Engineer: The target is a type II toxin-antitoxin system RelE/ParE family toxin from Paratractidigestivibacter sp.

Target sequence: MVRLLARAYEDLLGLDAHHGRTGGAEPFPSDVVIDKLRLLEEFPLAGPLHHDRYLADRGYRKLLADKWLAIYRVEGNDVLVARVFHQRADYLKGLKGAFGE

Starting minibinder sequence: MKEAIKKLAKEKGVDAEKALKEADNQDENVPKNPSARSLIPPISPWKIIKSLVAKMMEAVENGDEEKIRELLAEAGEQGLLPVLLVIILRMLQ

Modelled complex:
């Protein structure tokens, strides 16, 4: 089952809030990302391992949905989505800090 | 208003401070125990969460405590109260 961490929900809400402030219309970024994430219900390994060795060693994968990356991992029968970033965001410092590096 | 929200959540069996602490910990390490995954809902209710957050933030801005109580009850019935609390309380900080 595909599940979202609270932070991933917050990331998606933030994408839509920014989209609305710049006059964007449907489909909202969260809709695009969620629709792509449904793929992982059937194909949990569809996203390649993350390019960063530290994250890859911990099983983190990335799934591209339009211009956003979902960072996720497989745990037992669940797919756990940890974060959603813009594909060009410099997110690695913040993400590795959350892991206590 | 944050204290009113925490009090109403406690009445429905959810300790907001505990949920916030668990959410901070889950951002770093996802618990393997399934019973500790109340803050990791499936993707299927995401539109429900999105709607509840928007309505909740409006109710807080307007000082509408009756609407807040109604929204928290709705979240509780959907099994989404812990995750809604974490989101709303982090937004109000």
């Amino acid at each position: 089952m595909v599940r979202l961490l609270a932070r991933a929900y917050e990331d998606l809400l933030g994408l839509d809030a920014h989209h609305g402030r710049t006059g964007g219309a449907e489909p909202f970024p969260s809709d695009v990302v969620i629709d792509k994430l449904r793929l992982l219900e059937e194909f949990p390994l569809a996203g390649p391992l993350h390019h960063d060795r530290y994250l890859a060693d911990r099983g983190y994968r990335k799934l591209l949905a339009d211009k956003w990356l979902a960072i996720y991992r497989v745990e037992g029968n669940d797919v756990l989505v940890a974060r959603v970033f813009h594909q060009r965001a410099d997110y690695l410092k913040g993400l590795k800090g959350a892991f206590g590096e | 208003m944050k204290e009113a929200i925490k009090k109403l959540a406690k009445e429905k069996g959810v300790d907001a401070e505990k949920a916030l602490k668990e959410a901070d910990n889950q951002d770093e390490n996802v618990p393997k125990n399934p019973s500790a995954r109340s803050l990791i809902p499936p993707i299927s209710p995401w539109k429900i969460i999105k709607s509840l957050v928007a309505k909740m933030m409006e109710a807080v801005e307007n000082g509408d405590e009756e609407k807040i109580r109604e929204l928290l009850a709705e979240a509780g019935e959907q099994g989404l109260l812990p995750v809604l609390l974490v989101i709303i309380l982090r937004m109000l900080q």

Analyst: All structures and effects of sequence changes here are computer predictions, not measurements.

Engineer: Will L8V/L85A let the binder engage the target more strongly?

Analyst: No, about as strongly, according to the prediction. Both replacements shorten leucines, in the binder's first and sixth helices, and neither position has a lasting target contact before or after. Elsewhere, binder R37 and S38 pick up contacts while V30 loses one, with no clear net effect. The starting design remains the template, the best design so far, on which each mutant is built.

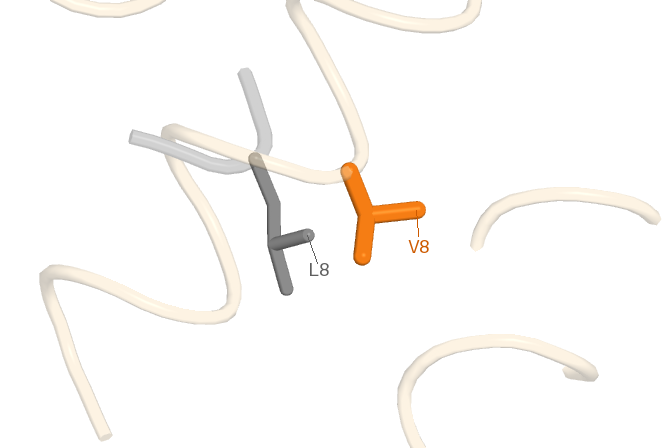
Close-up of L8V, with no target residue near enough to draw; in the close-ups, old side chains are gray, new ones orange and target residues blue. In every panel, a dashed line is a polar contact in that particular model; the text counts only contacts that most of the models share.

Engineer: Does the R90N mutant hold on to the target more tightly?

Analyst: Seemingly not; its predicted grip loosens. R90, in the binder's sixth helix, forms a salt bridge with target E10, although it also lies near the positive target R7. Asparagine is shorter and uncharged, so losing that bridge is a plausible cause. The mutant has no reliable bound arrangement in which to check this.

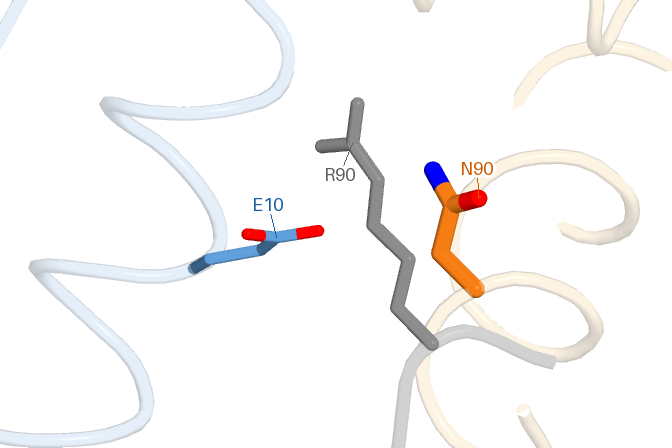
Close-up of R90N with target E10.

Engineer: Does V86I make the binder bind better?

Analyst: No, predicted binding stays about the same. This position in the binder's sixth helix only grazes target A6 and E10, and the slightly larger isoleucine does likewise. A few contacts come and go elsewhere, including the loss of a salt bridge from binder D27 to target R7. The template is unchanged.

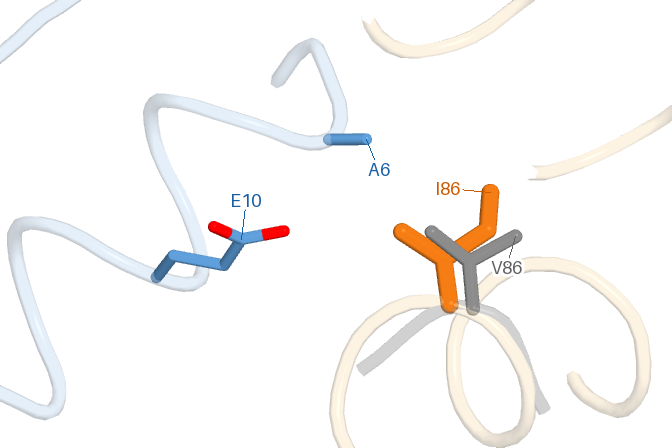
Close-up of V86I with target A6 and E10.

Engineer: What does L39F/R90G do to affinity?

Analyst: It reduces the predicted affinity. L39, in the binder's third helix, lightly brushes target L4 and A6, and phenylalanine adds bulk there. Glycine at 90 removes the side chain that pairs with target E10 and tends to destabilize a helix. That fits the R90N result, but with no dependable placement for this mutant and both replacements made together, I can't divide the blame.

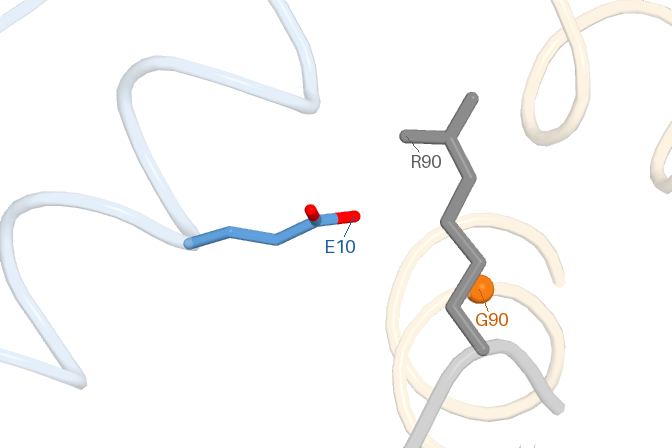
Close-up of R90G with target E10, the mutant laid onto the template's pose.

Engineer: Is I43N a good idea or a bad idea for binding?

Analyst: A bad idea; modelled binding drops. I43 sits in a binder loop, hydrogen bonding backbone to backbone with target V2 while its side chain nestles against target V2, L4, I34, L37 and R38. The mutant's position on the target is uncertain, but this patch is mostly hydrophobic and probably offers a polar asparagine little in return for shedding its water.

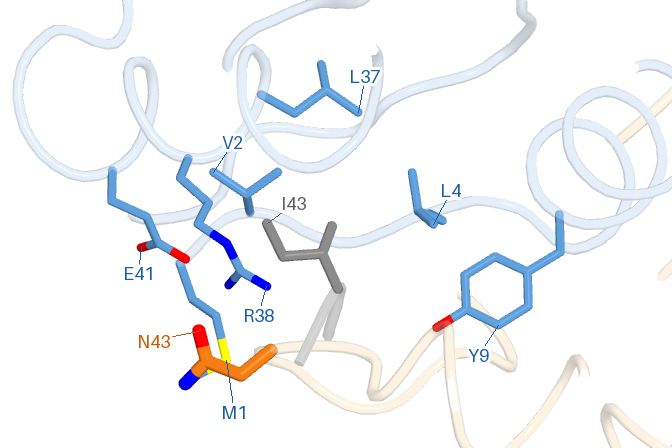
Close-up of I43N, laid onto the template's pose, with nearby target residues including V2, L4, L37 and R38.

Engineer: Will K50R let the binder engage the target more strongly?

Analyst: Yes, the prediction says more strongly. K50, in the binder's fourth helix, rests against target D16 and forms a salt bridge with it. Arginine keeps that bridge, adds one to target D31, hydrogen bonds to target S30 and lies against target F28. Its broad, flat guanidinium group can donate hydrogen bonds in several directions, which likely suits this cluster better than lysine's compact amine. This mutant becomes the template.

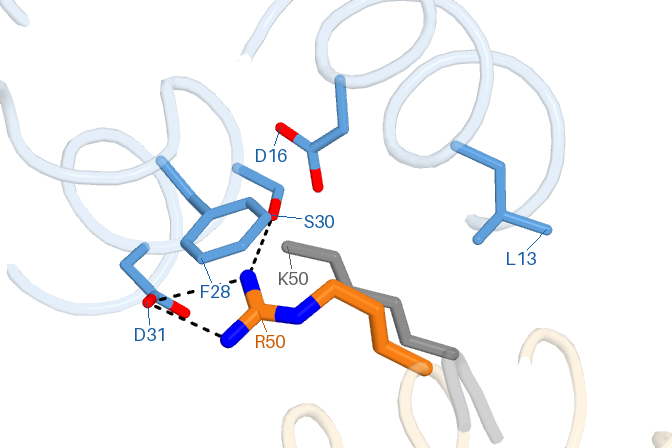
Close-up of K50R with target L13, D16, F28, S30 and D31.

Engineer: Does the D27S mutant hold on more tightly?

Analyst: Seemingly yes, with a far tighter predicted grip. In the current template, this binder loop residue has no persistent target contact, and serine makes none either. The visible gain is elsewhere, a hydrogen bond from the backbone of binder L39 to target Y9. Removing a charge might let the loop settle differently, but the contacts don't explain so large a gain. D27S joins K50R in the template.

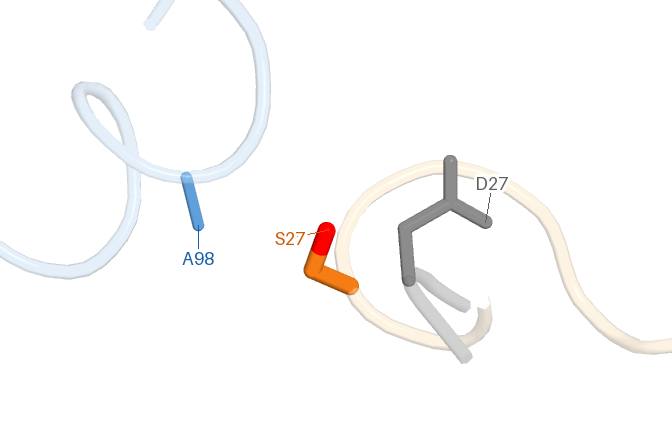
Close-up of D27S with target A98.

Engineer: Does L39S/R90E make it bind better?

Analyst: No, it is predicted to bind far worse. Binder position 39 loses its backbone hydrogen bond to target Y9, and glutamate at 90 turns the salt bridge with target E10 into a meeting of like charges. Binder W46 also comes away from target L4. Repulsion is a reasonable suspect, given the other results at 90, but either replacement could contribute.

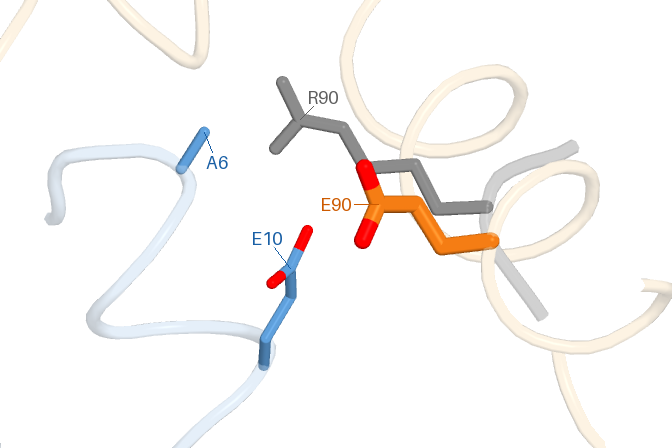
Close-up of R90E with target A6 and E10.

Engineer: What does Q26N do to affinity?

Analyst: It lowers it, as modelled. Q26, in a binder loop, lies against target L5 and hydrogen bonds to the backbone of target A6. Asparagine has the same amide on a chain one carbon shorter; it loses the hydrogen bond and only skims L5. Reach appears to matter here.

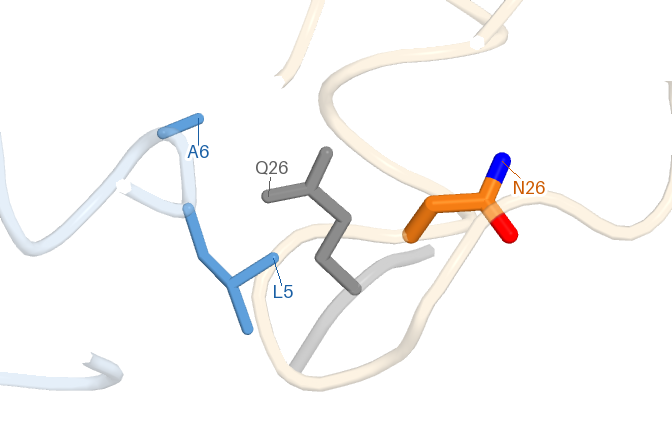
Close-up of Q26N with target L5 and A6.

Engineer: And I43R/R50N, good or bad for binding?

Analyst: Bad; predicted binding falls steeply. Binder position 43 brings a charge to the hydrophobic patch around target V2, L4, I34 and L37, while position 50 gives up the charge that pairs with target D16 and D31. No trustworthy complex emerges, and this mutant alone can't separate the effects.

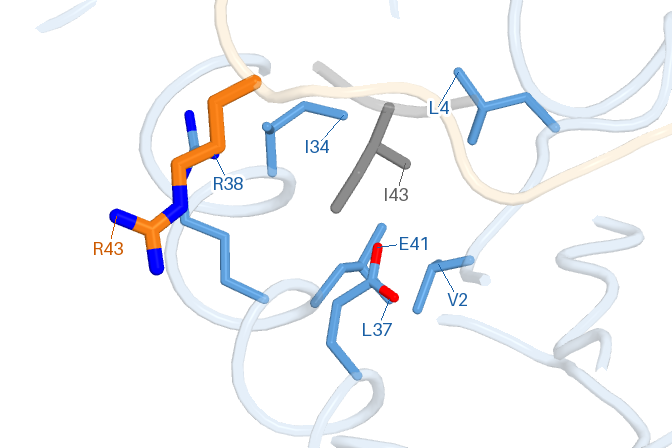
Close-up of I43R, laid onto the template's pose, with target V2, L4, I34, L37, R38 and E41.

Engineer: Will R50T let the binder engage more strongly?

Analyst: No, much less strongly in the prediction, and its placement becomes uncertain. Threonine is short and neutral, so it cannot reproduce arginine's salt bridges to target D16 and D31, and probably falls short of target F28 and S30. With arginine also ahead of lysine, this position seems to favor length and a broad, positive tip.

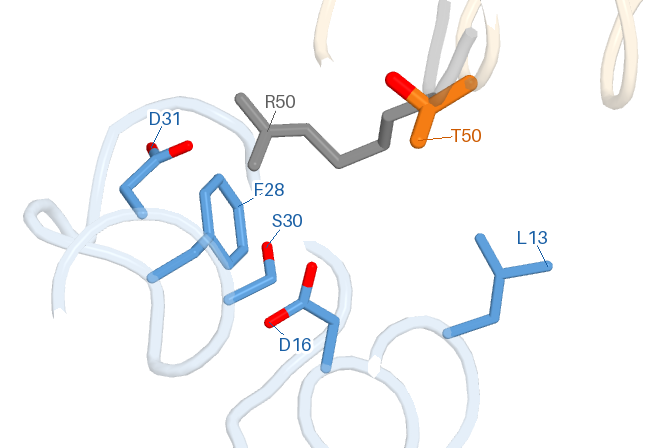
Close-up of R50T with target L13, D16, F28, S30 and D31.

Engineer: Does the Q26E mutant hold on more tightly?

Analyst: Seemingly not; the modelled grip loosens a great deal. Glutamate matches glutamine's length, yet it too loses the hydrogen bond to the target A6 backbone and keeps only a faint touch on target L5. A carboxylate cannot donate a hydrogen bond and is costly to bury beside leucine. Together with Q26N, this suggests that both the length and the neutral amide matter.

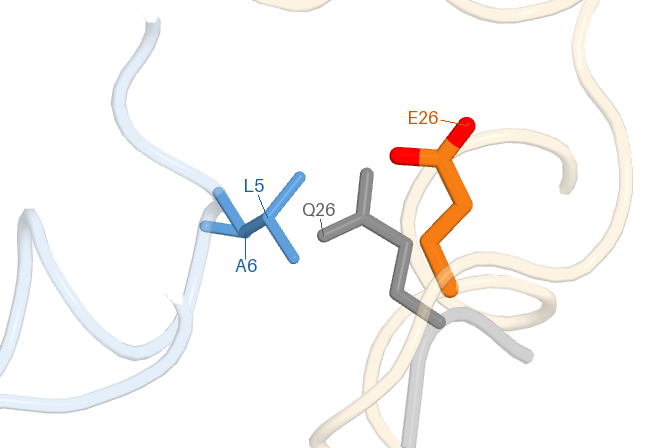
Close-up of Q26E with target L5 and A6.

Engineer: Does K47D improve binding?

Analyst: No, computed binding is far worse. K47, in the binder's fourth helix, is only marginally in touch with target D31, but aspartate puts a negative charge beside that acid. Farther off, binder Q26 loses its hold on target L5 and A6, and the hydrogen bond to target Y9 passes from binder L39 to P42. Repulsion may be shifting the binder, so even a peripheral residue's charge can matter.

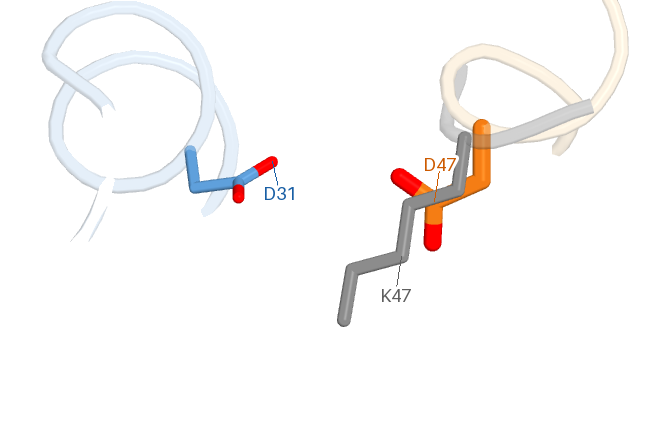
Close-up of K47D with target D31.

Engineer: What does E22D/V53A do to affinity?

Analyst: It raises the predicted affinity. Position 22, in the binder's second helix, has no regular target contact with either acid. Position 53, in the fourth helix, sits against target L13 as valine or alanine, and binder R50 now reaches L13 as well. The smaller alanine may let the helix settle closer, but neither replacement appears alone, so the credit belongs to the pair. Both go into the template.

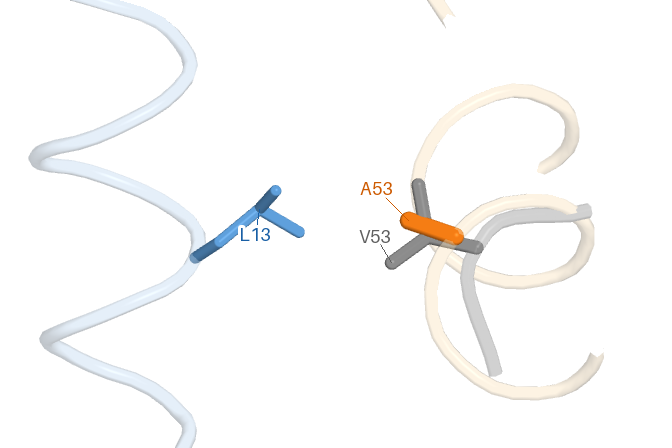
Close-up of V53A with target L13.

Engineer: Is I87M a good or bad idea for binding?

Analyst: A bad one; a large drop is predicted. In the binder's sixth helix, methionine meets target Y9 and L13 just as isoleucine does. Binder R50 loses its touch on L13, while R90 gains packing against target E10. These small shifts don't account for the size of the loss, though isoleucine's stiffer, branched shape may fit better.

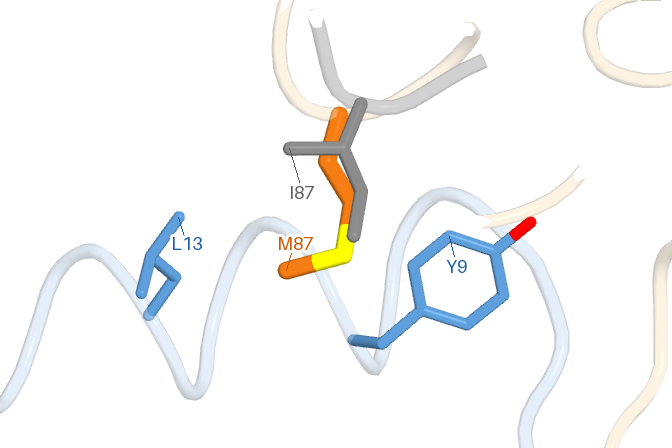
Close-up of I87M with target Y9 and L13.

Engineer: Will Q26Y/R37E let the binder engage more strongly?

Analyst: No, the model expects it to engage less strongly. Tyrosine at binder position 26 misses the hydrogen bond to target A6 and hardly meets target L5, like the other replacements there. In the binder's third helix, R37E removes a like-charge encounter with target R3 but also the salt bridge with target D78, and glutamate merely brushes R3. Either replacement could be responsible.

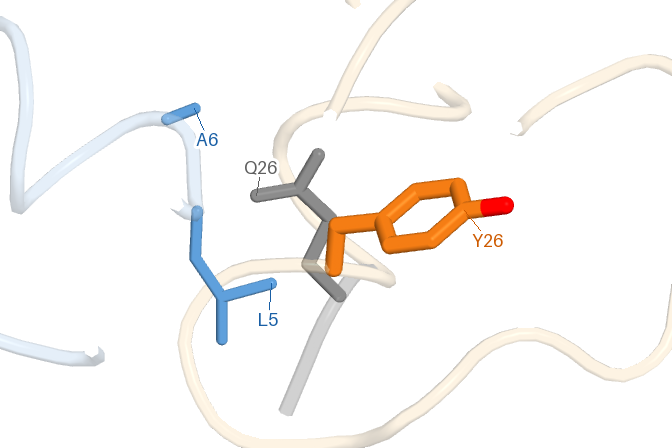
Close-up of Q26Y with target L5 and A6.

Engineer: Does the mutant with I43R alone hold on more tightly?

Analyst: Seemingly not; its predicted grip is far looser, with no convincing bound arrangement. Binder R50 is intact this time, so I43R is damaging by itself. A long, charged side chain probably fits poorly among target V2, L4, I34 and L37, with the positive target R38 alongside. As with asparagine, the likely lesson is that this patch prefers a hydrophobic partner.

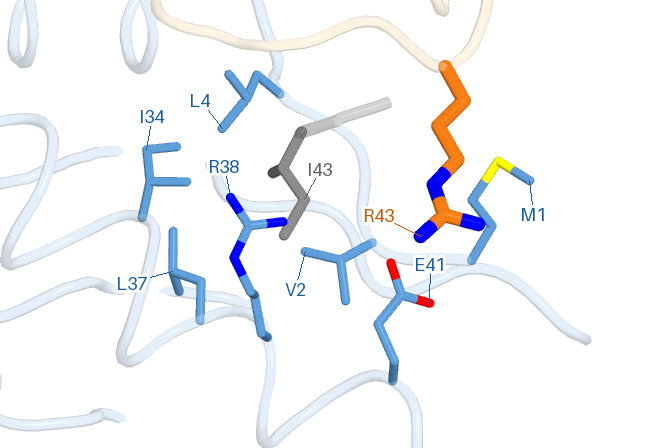
Close-up of I43R, laid onto the template's pose, with nearby target residues including V2, L4, I34, L37 and R38.

Engineer: Does P42T make the binder bind better?

Analyst: No, it binds worse in the prediction. Binder P42 rests on target M1, in the loop between P41 and I43, whose backbones hydrogen bond to the target's first strand. Threonine keeps M1 and adds target R3, and other contacts appear elsewhere, but the hydrogen bond from binder L39 to target Y9 disappears. Proline's rigidity may hold this loop in a useful shape that extra contacts don't make up for.

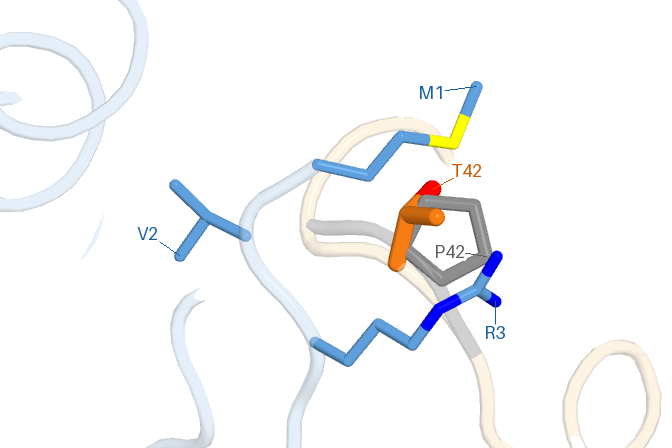
Close-up of P42T with target M1, V2 and R3.

Engineer: Which design comes out best overall?

Analyst: The template carrying E22D/D27S/K50R/V53A. Its predicted binding is far better than the starting design's, and its interface is modelled with confidence.

Final sequence: MKEAIKKLAKEKGVDAEKALKDADNQSENVPKNPSARSLIPPISPWKIIRSLAAKMMEAVENGDEEKIRELLAEAGEQGLLPVLLVIILRMLQ

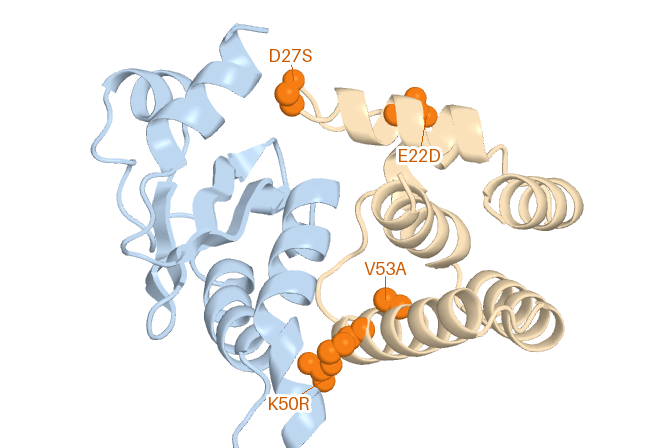
The whole final complex, with the target pale blue, the binder pale orange and side chains that differ from the start as orange spheres.

Engineer: What does this target want from a binder?

Analyst: The predictions favor a loop running along the target's first strand, held by backbone hydrogen bonds from binder I40, P41 and I43. They favor proline at 42 and hydrophobic isoleucine at 43, against target V2, L4, I34 and L37. Binder W46, A53, V83 and I87 cover the surface around target Y9 and L13, although W46 and V83 are never varied here.

Among the binder's polar positions, they favor arginine at 50 for target D16 and D31, arginine at 90 for target E10, and glutamine at 26 for target L5 and the A6 backbone. Serine at 27 is preferred to aspartate for unclear reasons, and D22 and A53 are supported only as a pair.

They argue against polar or charged side chains at 43, short neutral ones at 50 or 90, methionine at 87, and acids at 26, 47 and probably 90. The conservative changes at 8, 85 and 86, which have little or no target contact, leave predicted binding about where it is.